The starting design was an 89-residue minibinder, modelled with its first and third helices lying against an ankyrin repeat-containing domain protein from Catenaria anguillulae PL171. All structures and binding effects described here were computed, and none was measured.

Target sequence: MCDDGLTDEELADLVRTGGKRQVQFVAMWLQAGYVVEDVHDVIEAACEMGCVEVLQGWADGHEVSFEPDEMDEMCVAAVNGRGPTVPVLEWMLDNGWDMSDLEEYASEAGNLEALKWWEDKQP

Starting binder sequence: MRSKEEAEEYIKELKEITLDFVLDKLEKNKNIDEETLEEVEKSLEKELDKIEAEFLAEIEGASDKEIQEIKQKYKKALIDLALKFIKKN

Co-folded model of the target and the binder:
């Protein structure tokens, strides 16, 4: 089997464990529009690790089409992750994601930064 | 005008990302001695400079829309070059 590219598992692993150079390359890969059989794990890793540049690379290089429950899963990943949460939440809001349940997810995660951020966004 | 200046900085940044990624990957995941790694670095820099020159020539008369398409083309070229170097070394 010809291995002419990085697998979705390799990309996600680079995001979770890689340094700045590795994360930048993943963003570049996605911006180029390379086919990733299942991008879900890569985007989940980016949400967990606070890697907005990966999220933006994905959006720039692909037709983003997540179902509502997938968007919910990414919000959960962001509030439970090890990376900076707020930059990911800002990116999601700027990109029109439905974040109706964010307060619930952030409360369950004990993520006070996310809760404060969400409260500041409410009218 | 401003678009072309941004494109020039764009390709330089992508070259650096590509070079650093390949060298880091080879250092960590291969039993490559220092002399061989230096040879790979020099060879890769030559290929990167060639791609940069081709990119700059192609955007010379390009519209802003064409520049975006050319950016995508050369991103793919840089990624393919990186994978080629990792696979062969």
């Amino acid at each position: 089997m010809c291995d002419d590219g990085l697998t979705d598992e390799e990309l996600a692993d680079l995001v979770r464990t890689g340094g700045k150079r590795q994360v930048q390359f993943v963003a570049m890969w996605l911006q180029a529009g390379y086919v990733v059989e299942d991008v879900h794990d890569v985007i989940e890793a980016a949400c967990e690790m606070g890697c907005v540049e990966v999220l933006q690379g994905w959006a720039d290089g692909h037709e983003v089409s997540f179902e509502p429950d997938e968007m919910d899963e990414m919000c959960v990943a962001a509030v439970n992750g090890r990376g900076p949460t707020v930059p990911v939440l800002e990116w999601m809001l700027d990109n029109g994601w439905d974040m109706s349940d964010l307060e619930e997810y952030a409360s369950e995660a004990g993520n006070l930064e996310a809760l404060k951020w969400w409260e500041d966004k409410q009218p | 005008m401003r678009s072309k200046e941004e494109a020039e900085e764009y390709i330089k940044e992508l070259k650096e990302i590509t070079l650093d990624f390949v060298l880091d990957k080879l250092e960590k995941n291969k039993n490559i001695d220092e002399e061989t790694l230096e040879e790979v670095e020099k060879s890769l820099e030559k290929e990167l400079d060639k791609i940069e020159a081709e990119f700059l020539a192609e955007i010379e008369g390009a519209s802003d829309k064409e520049i975006q398409e050319i950016k995508q083309k050369y991103k793919k070229a840089l990624i393919d070059l990186a994978l080629k170097f990792i696979k062969k070394n």

From helix 1, the binder's Leu14, Ile17 and Phe21 met a largely hydrophobic target surface around Phe25 and Met28, while its Asp20 and Asp24 reached the target's Arg21 and Gln22. Helix 3, from Gln72 to Leu83, shared that surface and extended to the target's Trp29, Gln31, Ala32 and Tyr34. Each step mutated the reference, meaning the best design so far.

## Step 1: positions 20 and 72

Binder aspartate 20 was changed to tyrosine and glutamine 72 to glutamate. Asp20 had formed a salt bridge with target Arg21, while Gln72 had hydrogen-bonded to the backbone of target Gln31 and rested on Ala32.

The model predicted severely impaired binding, with no reliable pose, and the start remained the reference. Tyrosine's bulk or glutamate's inability to donate a hydrogen bond could have been responsible.

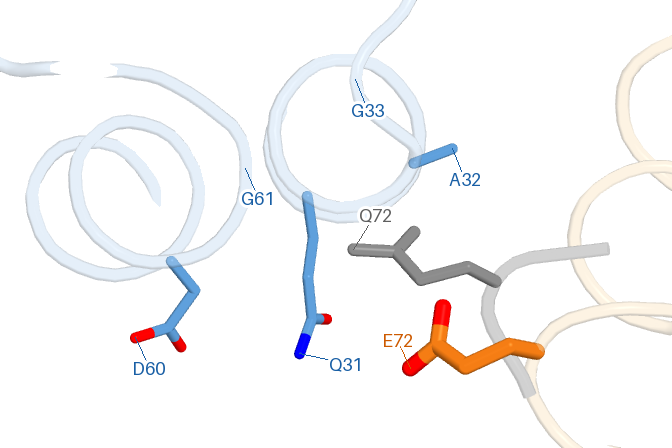
Glutamine 72 to glutamate near target Gln31 and Ala32, with the old side chain gray, the new one orange and target residues blue. The close-ups each come from a single predicted structure, whose polar contacts are dashed; the text follows the consensus of the predictions, so the two can differ.

## Step 2: position 17

Isoleucine 17, which lay against target Gln24 and Phe25, became lysine.

This variant was predicted to be a far weaker binder than the reference and was dropped. It could not be placed with confidence, probably because a flexible, charged side chain suited the aromatic Phe25 poorly.

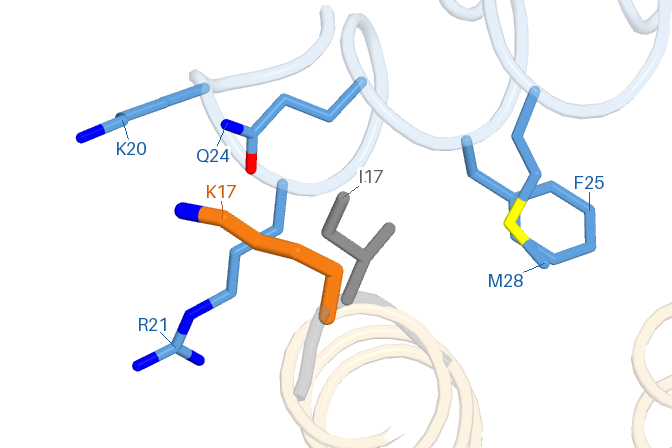
Isoleucine 17 to lysine, overlaid on the earlier pose near target Arg21, Gln24, Phe25 and Met28.

## Step 3: positions 78 and 83

In helix 3, leucine 78 became methionine and leucine 83 became glutamine. The first had touched target Met28, the second target Leu6 and Trp29.

With both in place, the binder was expected to hold far more loosely, and neither was kept. No dependable pose emerged. Placing a polar amide among hydrophobic neighbours seemed the harsher change, though methionine may have contributed.

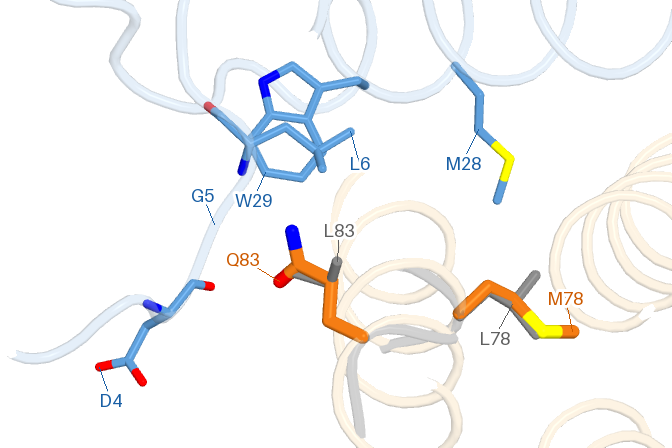
Leucine 78 to methionine and leucine 83 to glutamine, overlaid on the earlier pose near target Leu6, Met28 and Trp29.

## Step 4: position 83

Leucine 83, the contact for target Leu6 and Trp29, was changed by itself to asparagine.

The mutation greatly weakened predicted binding and was discarded. The pose was again uncertain, suggesting that this site needed leucine's nonpolar surface, which a similarly sized amide could not supply.

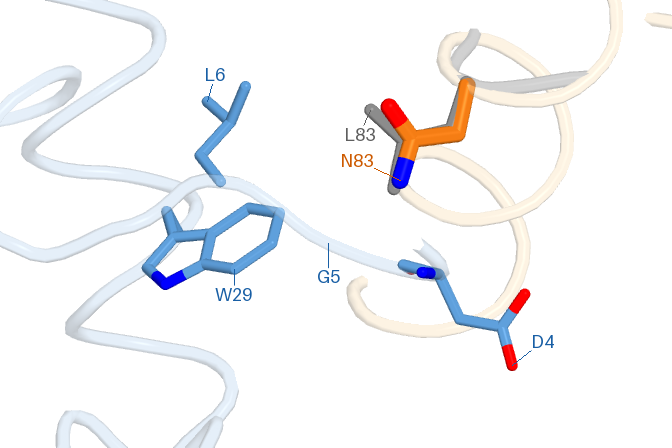
Leucine 83 to asparagine, overlaid on the earlier pose near target Leu6 and Trp29.

## Step 5: position 75

Lysine 75, which stretched across target Met28, Gln31 and Ala32, became valine.

The model indicated greatly improved binding, making this the new reference. Val75 stayed on Met28 and Gln31. Elsewhere, binder Ile17 reached target Arg21, Gln72 gained a hydrogen bond to Gln31, and Ile79 met Ala32. A compact, uncharged side chain probably suited Met28 better and let the helices settle.

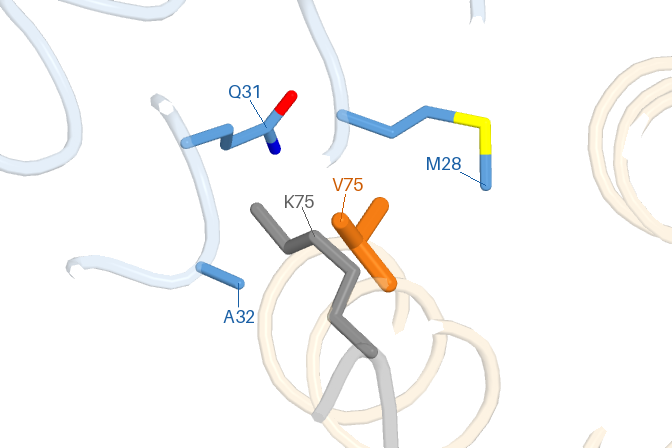
Lysine 75 to valine beside target Met28, Gln31 and Ala32.

## Step 6: positions 30 and 86

Lysine 30, in a loop, became arginine, and isoleucine 86, in helix 3, became valine. Neither had been in steady contact with the target.

The variant came out as a weaker predicted binder and was set aside. The new residues also stayed off the target, while binder Phe21 lost touch with target Leu14. The contacts did not explain how these mutations caused that.

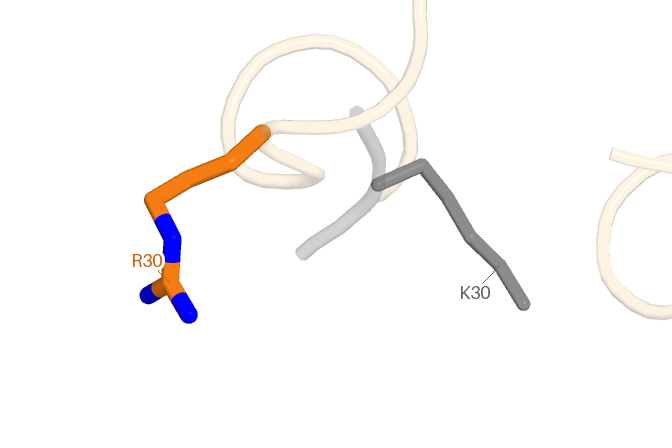
Lysine 30 to arginine, with the old binder overlaid on the new pose and no target residue near enough to draw.

## Step 7: position 18

Threonine 18, which only grazed target Phe25 and Met28, became valine.

Carrying valine, the binder was modelled as binding more loosely, so threonine stayed. Val18 did settle on Met28, and binder Lys87 gained a salt bridge with target Asp4, but Ile79 lost target Ala32. The new contact may have disturbed the fit of helix 3.

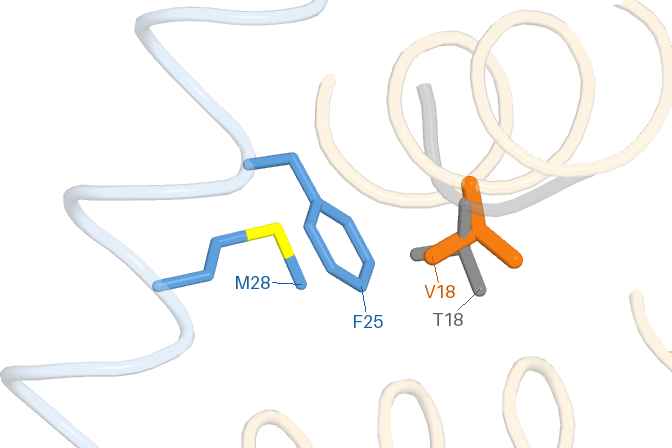
Threonine 18 to valine beside target Phe25 and Met28.

## Step 8: position 78

Leucine 78, resting on target Met28, became lysine.

This sharply weakened computed binding, left no trustworthy pose and was rejected. Charge beside Met28 was probably costly. Since the pair containing methionine 78 had also fared badly, leucine's shape may have mattered too.

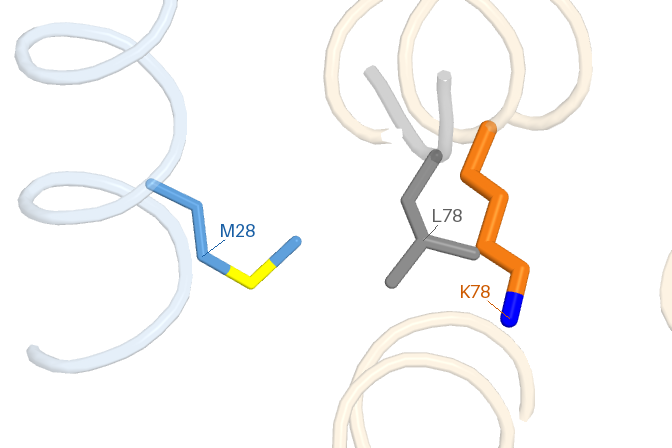
Leucine 78 to lysine beside target Met28.

## Step 9: positions 14 and 79

Binder leucine 14 became tryptophan and isoleucine 79 became valine. Leu14 had touched target Met28, while Ile79 had sat among target Phe25, Met28, Trp29, Ala32 and Tyr34.

The prediction was improved binding, and the pair entered the reference. Trp14 lay on Met28, and Val79 kept all its partners but Ala32. Binder Phe21 and Asp24 engaged target Gln22, and Lys87 paired with Asp4, although other contacts lapsed, including binder Lys25's salt bridge with target Glu10. A broad ring on methionine or a trimmer fit at 79 might explain the gain, but neither was tested alone.

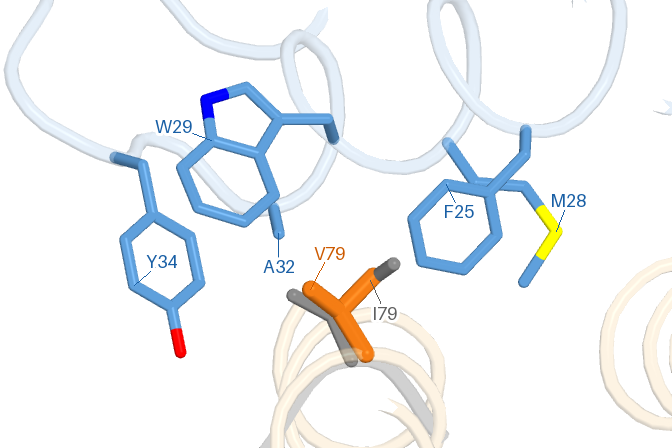
Isoleucine 79 to valine among target Phe25, Met28, Trp29, Ala32 and Tyr34.

## Step 10: position 33

Aspartate 33, a loop residue without lasting target contact, became serine.

In predicted binding, the variant was essentially no different from the reference, which was retained. Ser33 also made no steady contact, so the lost charge apparently mattered little.

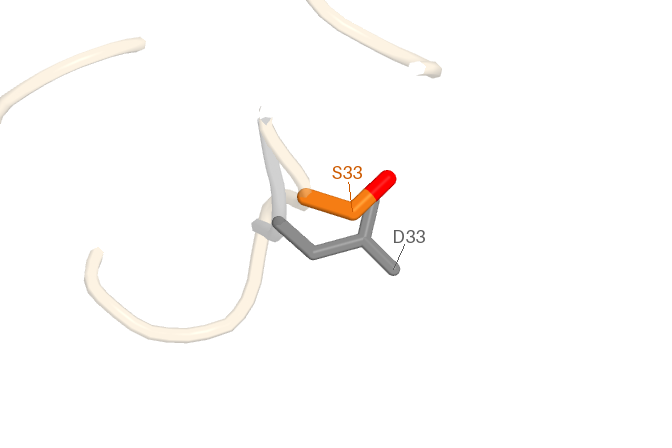
Aspartate 33 to serine, with no target residue near enough to draw.

## Step 11: positions 20 and 71

Aspartate 20 became alanine and lysine 71 became asparagine. Asp20 had been salt-bridged to target Arg21, whereas Lys71 had no regular partner on the target.

Once these were introduced, the binder was expected to bind more tightly, and it became the reference. Ala20 still touched Arg21, which now paired with binder Glu13. Asn71 brushed target Gln31, and the bridge from Lys87 to target Asp4 disappeared. Alanine favors helices and may have given the arginine room, but the credit could not be divided between the mutations.

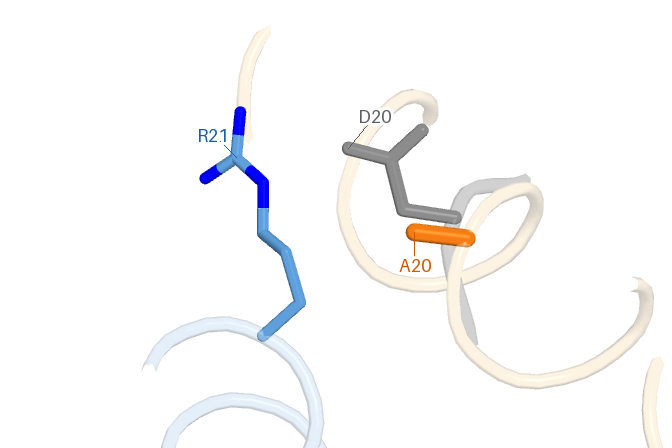
Aspartate 20 to alanine beside target Arg21.

## Step 12: positions 80 and 83

Aspartate 80 became lysine and leucine 83 became phenylalanine. Asp80 had hydrogen-bonded to target Tyr34, and Leu83 now lay against target Gly5 and Trp29.

Together they greatly weakened modelled binding and were not carried forward. The pose shifted: Lys80 left the target, and Phe83 met Leu6 and Phe25. Binder Arg2, Tyr10 and Trp14 reached target Gln31, while Glu13, Glu16 and Ile17 all lost Arg21. An oversized ring, the missing hydrogen bond or both may have displaced the binder.

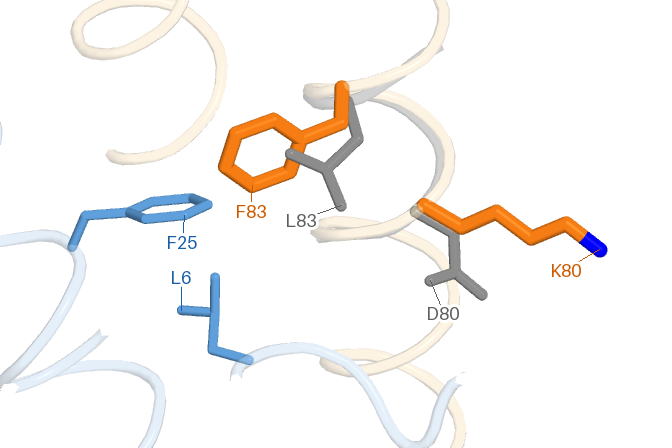
Aspartate 80 to lysine and leucine 83 to phenylalanine near target Leu6 and Phe25, with the old binder overlaid on the new pose.

## Step 13: positions 13 and 21

Binder glutamate 13 became aspartate and phenylalanine 21 became methionine. Glu13 had paired with target Arg21, and Phe21 had nestled among target Leu14, Gln22 and Phe25.

The calculation showed heavily impaired binding, so the reference stood. Asp13 made no steady contact, Met21 kept only Phe25, and binder Ile17 lost Arg21. Aspartate was perhaps too short for the salt bridge, and methionine too narrow to replace a ring.

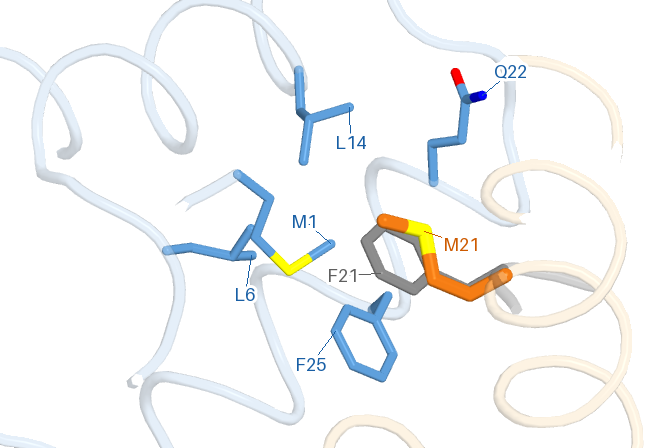
Phenylalanine 21 to methionine near target Leu14, Gln22 and Phe25.

## Step 14: positions 16 and 72

Glutamate 16 became isoleucine and glutamine 72 became asparagine. Glu16 had been salt-bridged to target Arg21, while Gln72 had bonded to target Gln31's backbone and touched Ala32.

The variant was computed to bind about as well as the reference and did not replace it. Ile16 leaned on Arg21, which binder Ile17 lost. Asn72 hydrogen-bonded to target Gln31 and the backbone of Asp60, and binder Lys87 regained target Asp4. Gains and losses plausibly cancelled.

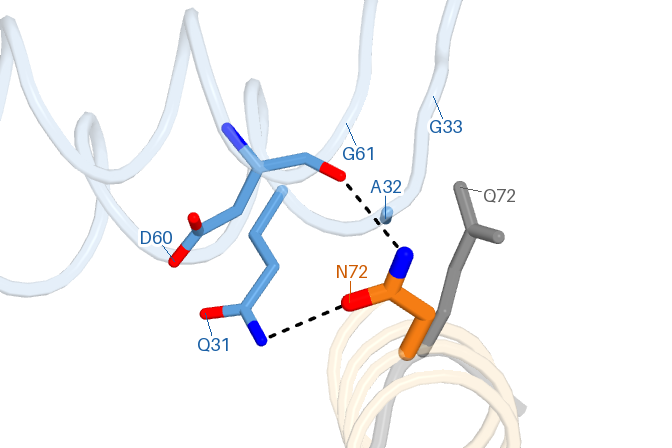
Glutamine 72 to asparagine near target Gln31, Ala32 and Asp60.

## Step 15: position 21

Phenylalanine 21, seated against target Leu14, Gln22 and Phe25, was changed by itself to glutamate.

With this mutation, the binder was predicted to attach far more loosely, and phenylalanine stayed. Glu21 touched only Phe25. Binder Glu13 lost target Arg21, Asp24 lost Gln22, and Val79 traded Phe25 for Ala32. The ring had probably filled this mostly nonpolar site and steadied the surrounding contacts.

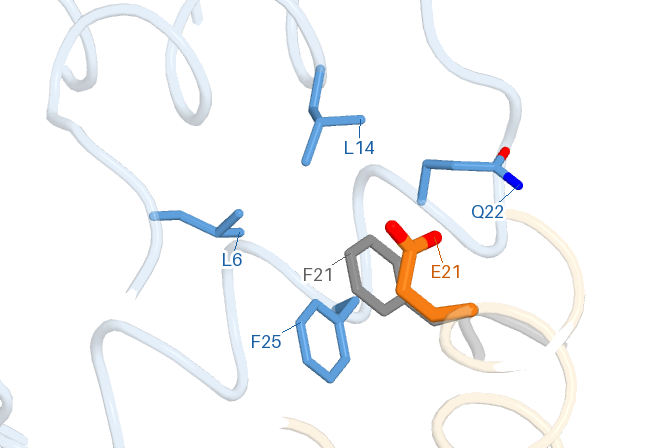
Phenylalanine 21 to glutamate near target Leu14, Gln22 and Phe25.

## Step 16: positions 17 and 21

Isoleucine 17 became methionine and phenylalanine 21 became valine. Ile17 had spanned target Arg21, Gln24, Phe25 and Met28, next to Phe21's site on Leu14, Gln22 and Phe25.

The pair drastically weakened predicted binding and was abandoned, with no credible pose to inspect. Both replacements were hydrophobic, suggesting that size and shape also counted in at least one of these positions.

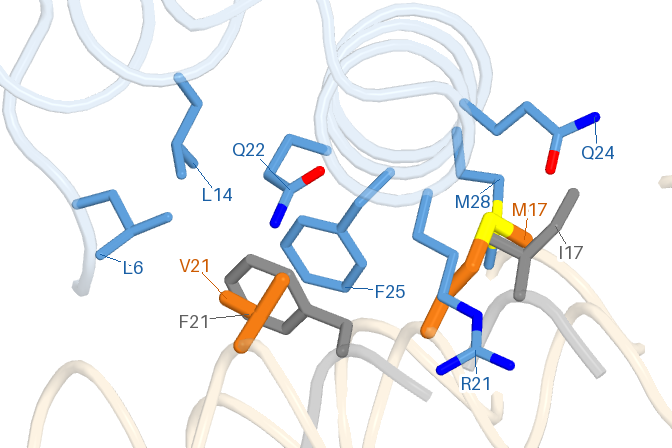
Isoleucine 17 to methionine and phenylalanine 21 to valine near target Leu14, Arg21, Phe25 and Met28.

## Step 17: positions 16 and 80

Glutamate 16, salt-bridged to target Arg21, became methionine, and aspartate 80, hydrogen-bonded to target Tyr34, became serine.

The model reported badly impaired binding, leaving the reference unchanged. Met16 lay against Arg21, binder Glu13 and Ile17 lost that arginine, and Ser80 scarcely reached Tyr34. Because step 14 had tolerated losing Glu16, suspicion fell on position 80, though methionine could not be cleared.

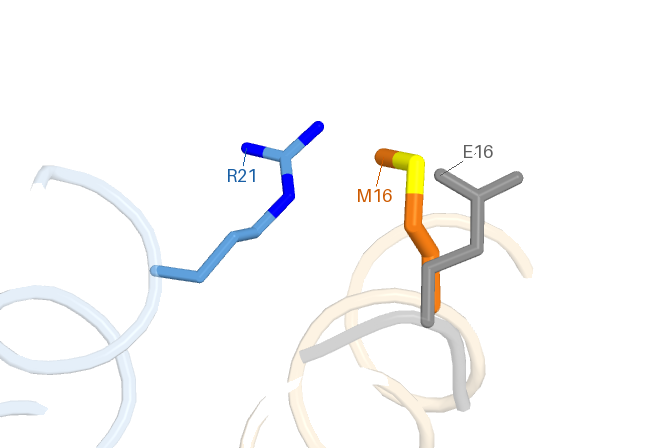
Glutamate 16 to methionine beside target Arg21.

## What the predictions favor

The best design came from step 11, with a confidently modelled interface and far better predicted binding than the start. It carried Trp14, Ala20, Asn71, Val75 and Val79.

Final binder sequence: MRSKEEAEEYIKEWKEITLAFVLDKLEKNKNIDEETLEEVEKSLEKELDKIEAEFLAEIEGASDKEIQEINQKYVKALVDLALKFIKKN

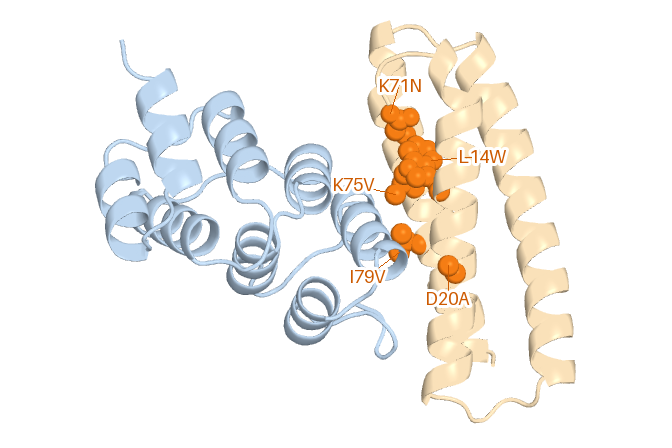
The final complex, with the target pale blue, the binder pale orange and side chains that differ from the start as orange spheres.

The predictions favor a closely fitted hydrophobic cover over the target's Phe25, Met28 and Trp29. On the binder, that means isoleucine at 17, an aromatic ring at 21, leucines at 78 and 83, and a compact nonpolar residue at 75, where valine was the only mutation to help by itself. Tryptophan 14 with valine 79 was favored as a pair, as was alanine 20 with asparagine 71.

Around that core, the models favor binder glutamates at 13 and perhaps 16 for target Arg21, Asp24 for target Gln22, an amide at 72 for target Gln31, and Asp80 for target Tyr34, though none was tested in isolation. They argue against charge at binder positions 17, 21 and 78, polar amides at 83, and assuming that any hydrophobic side chain will fit where another did.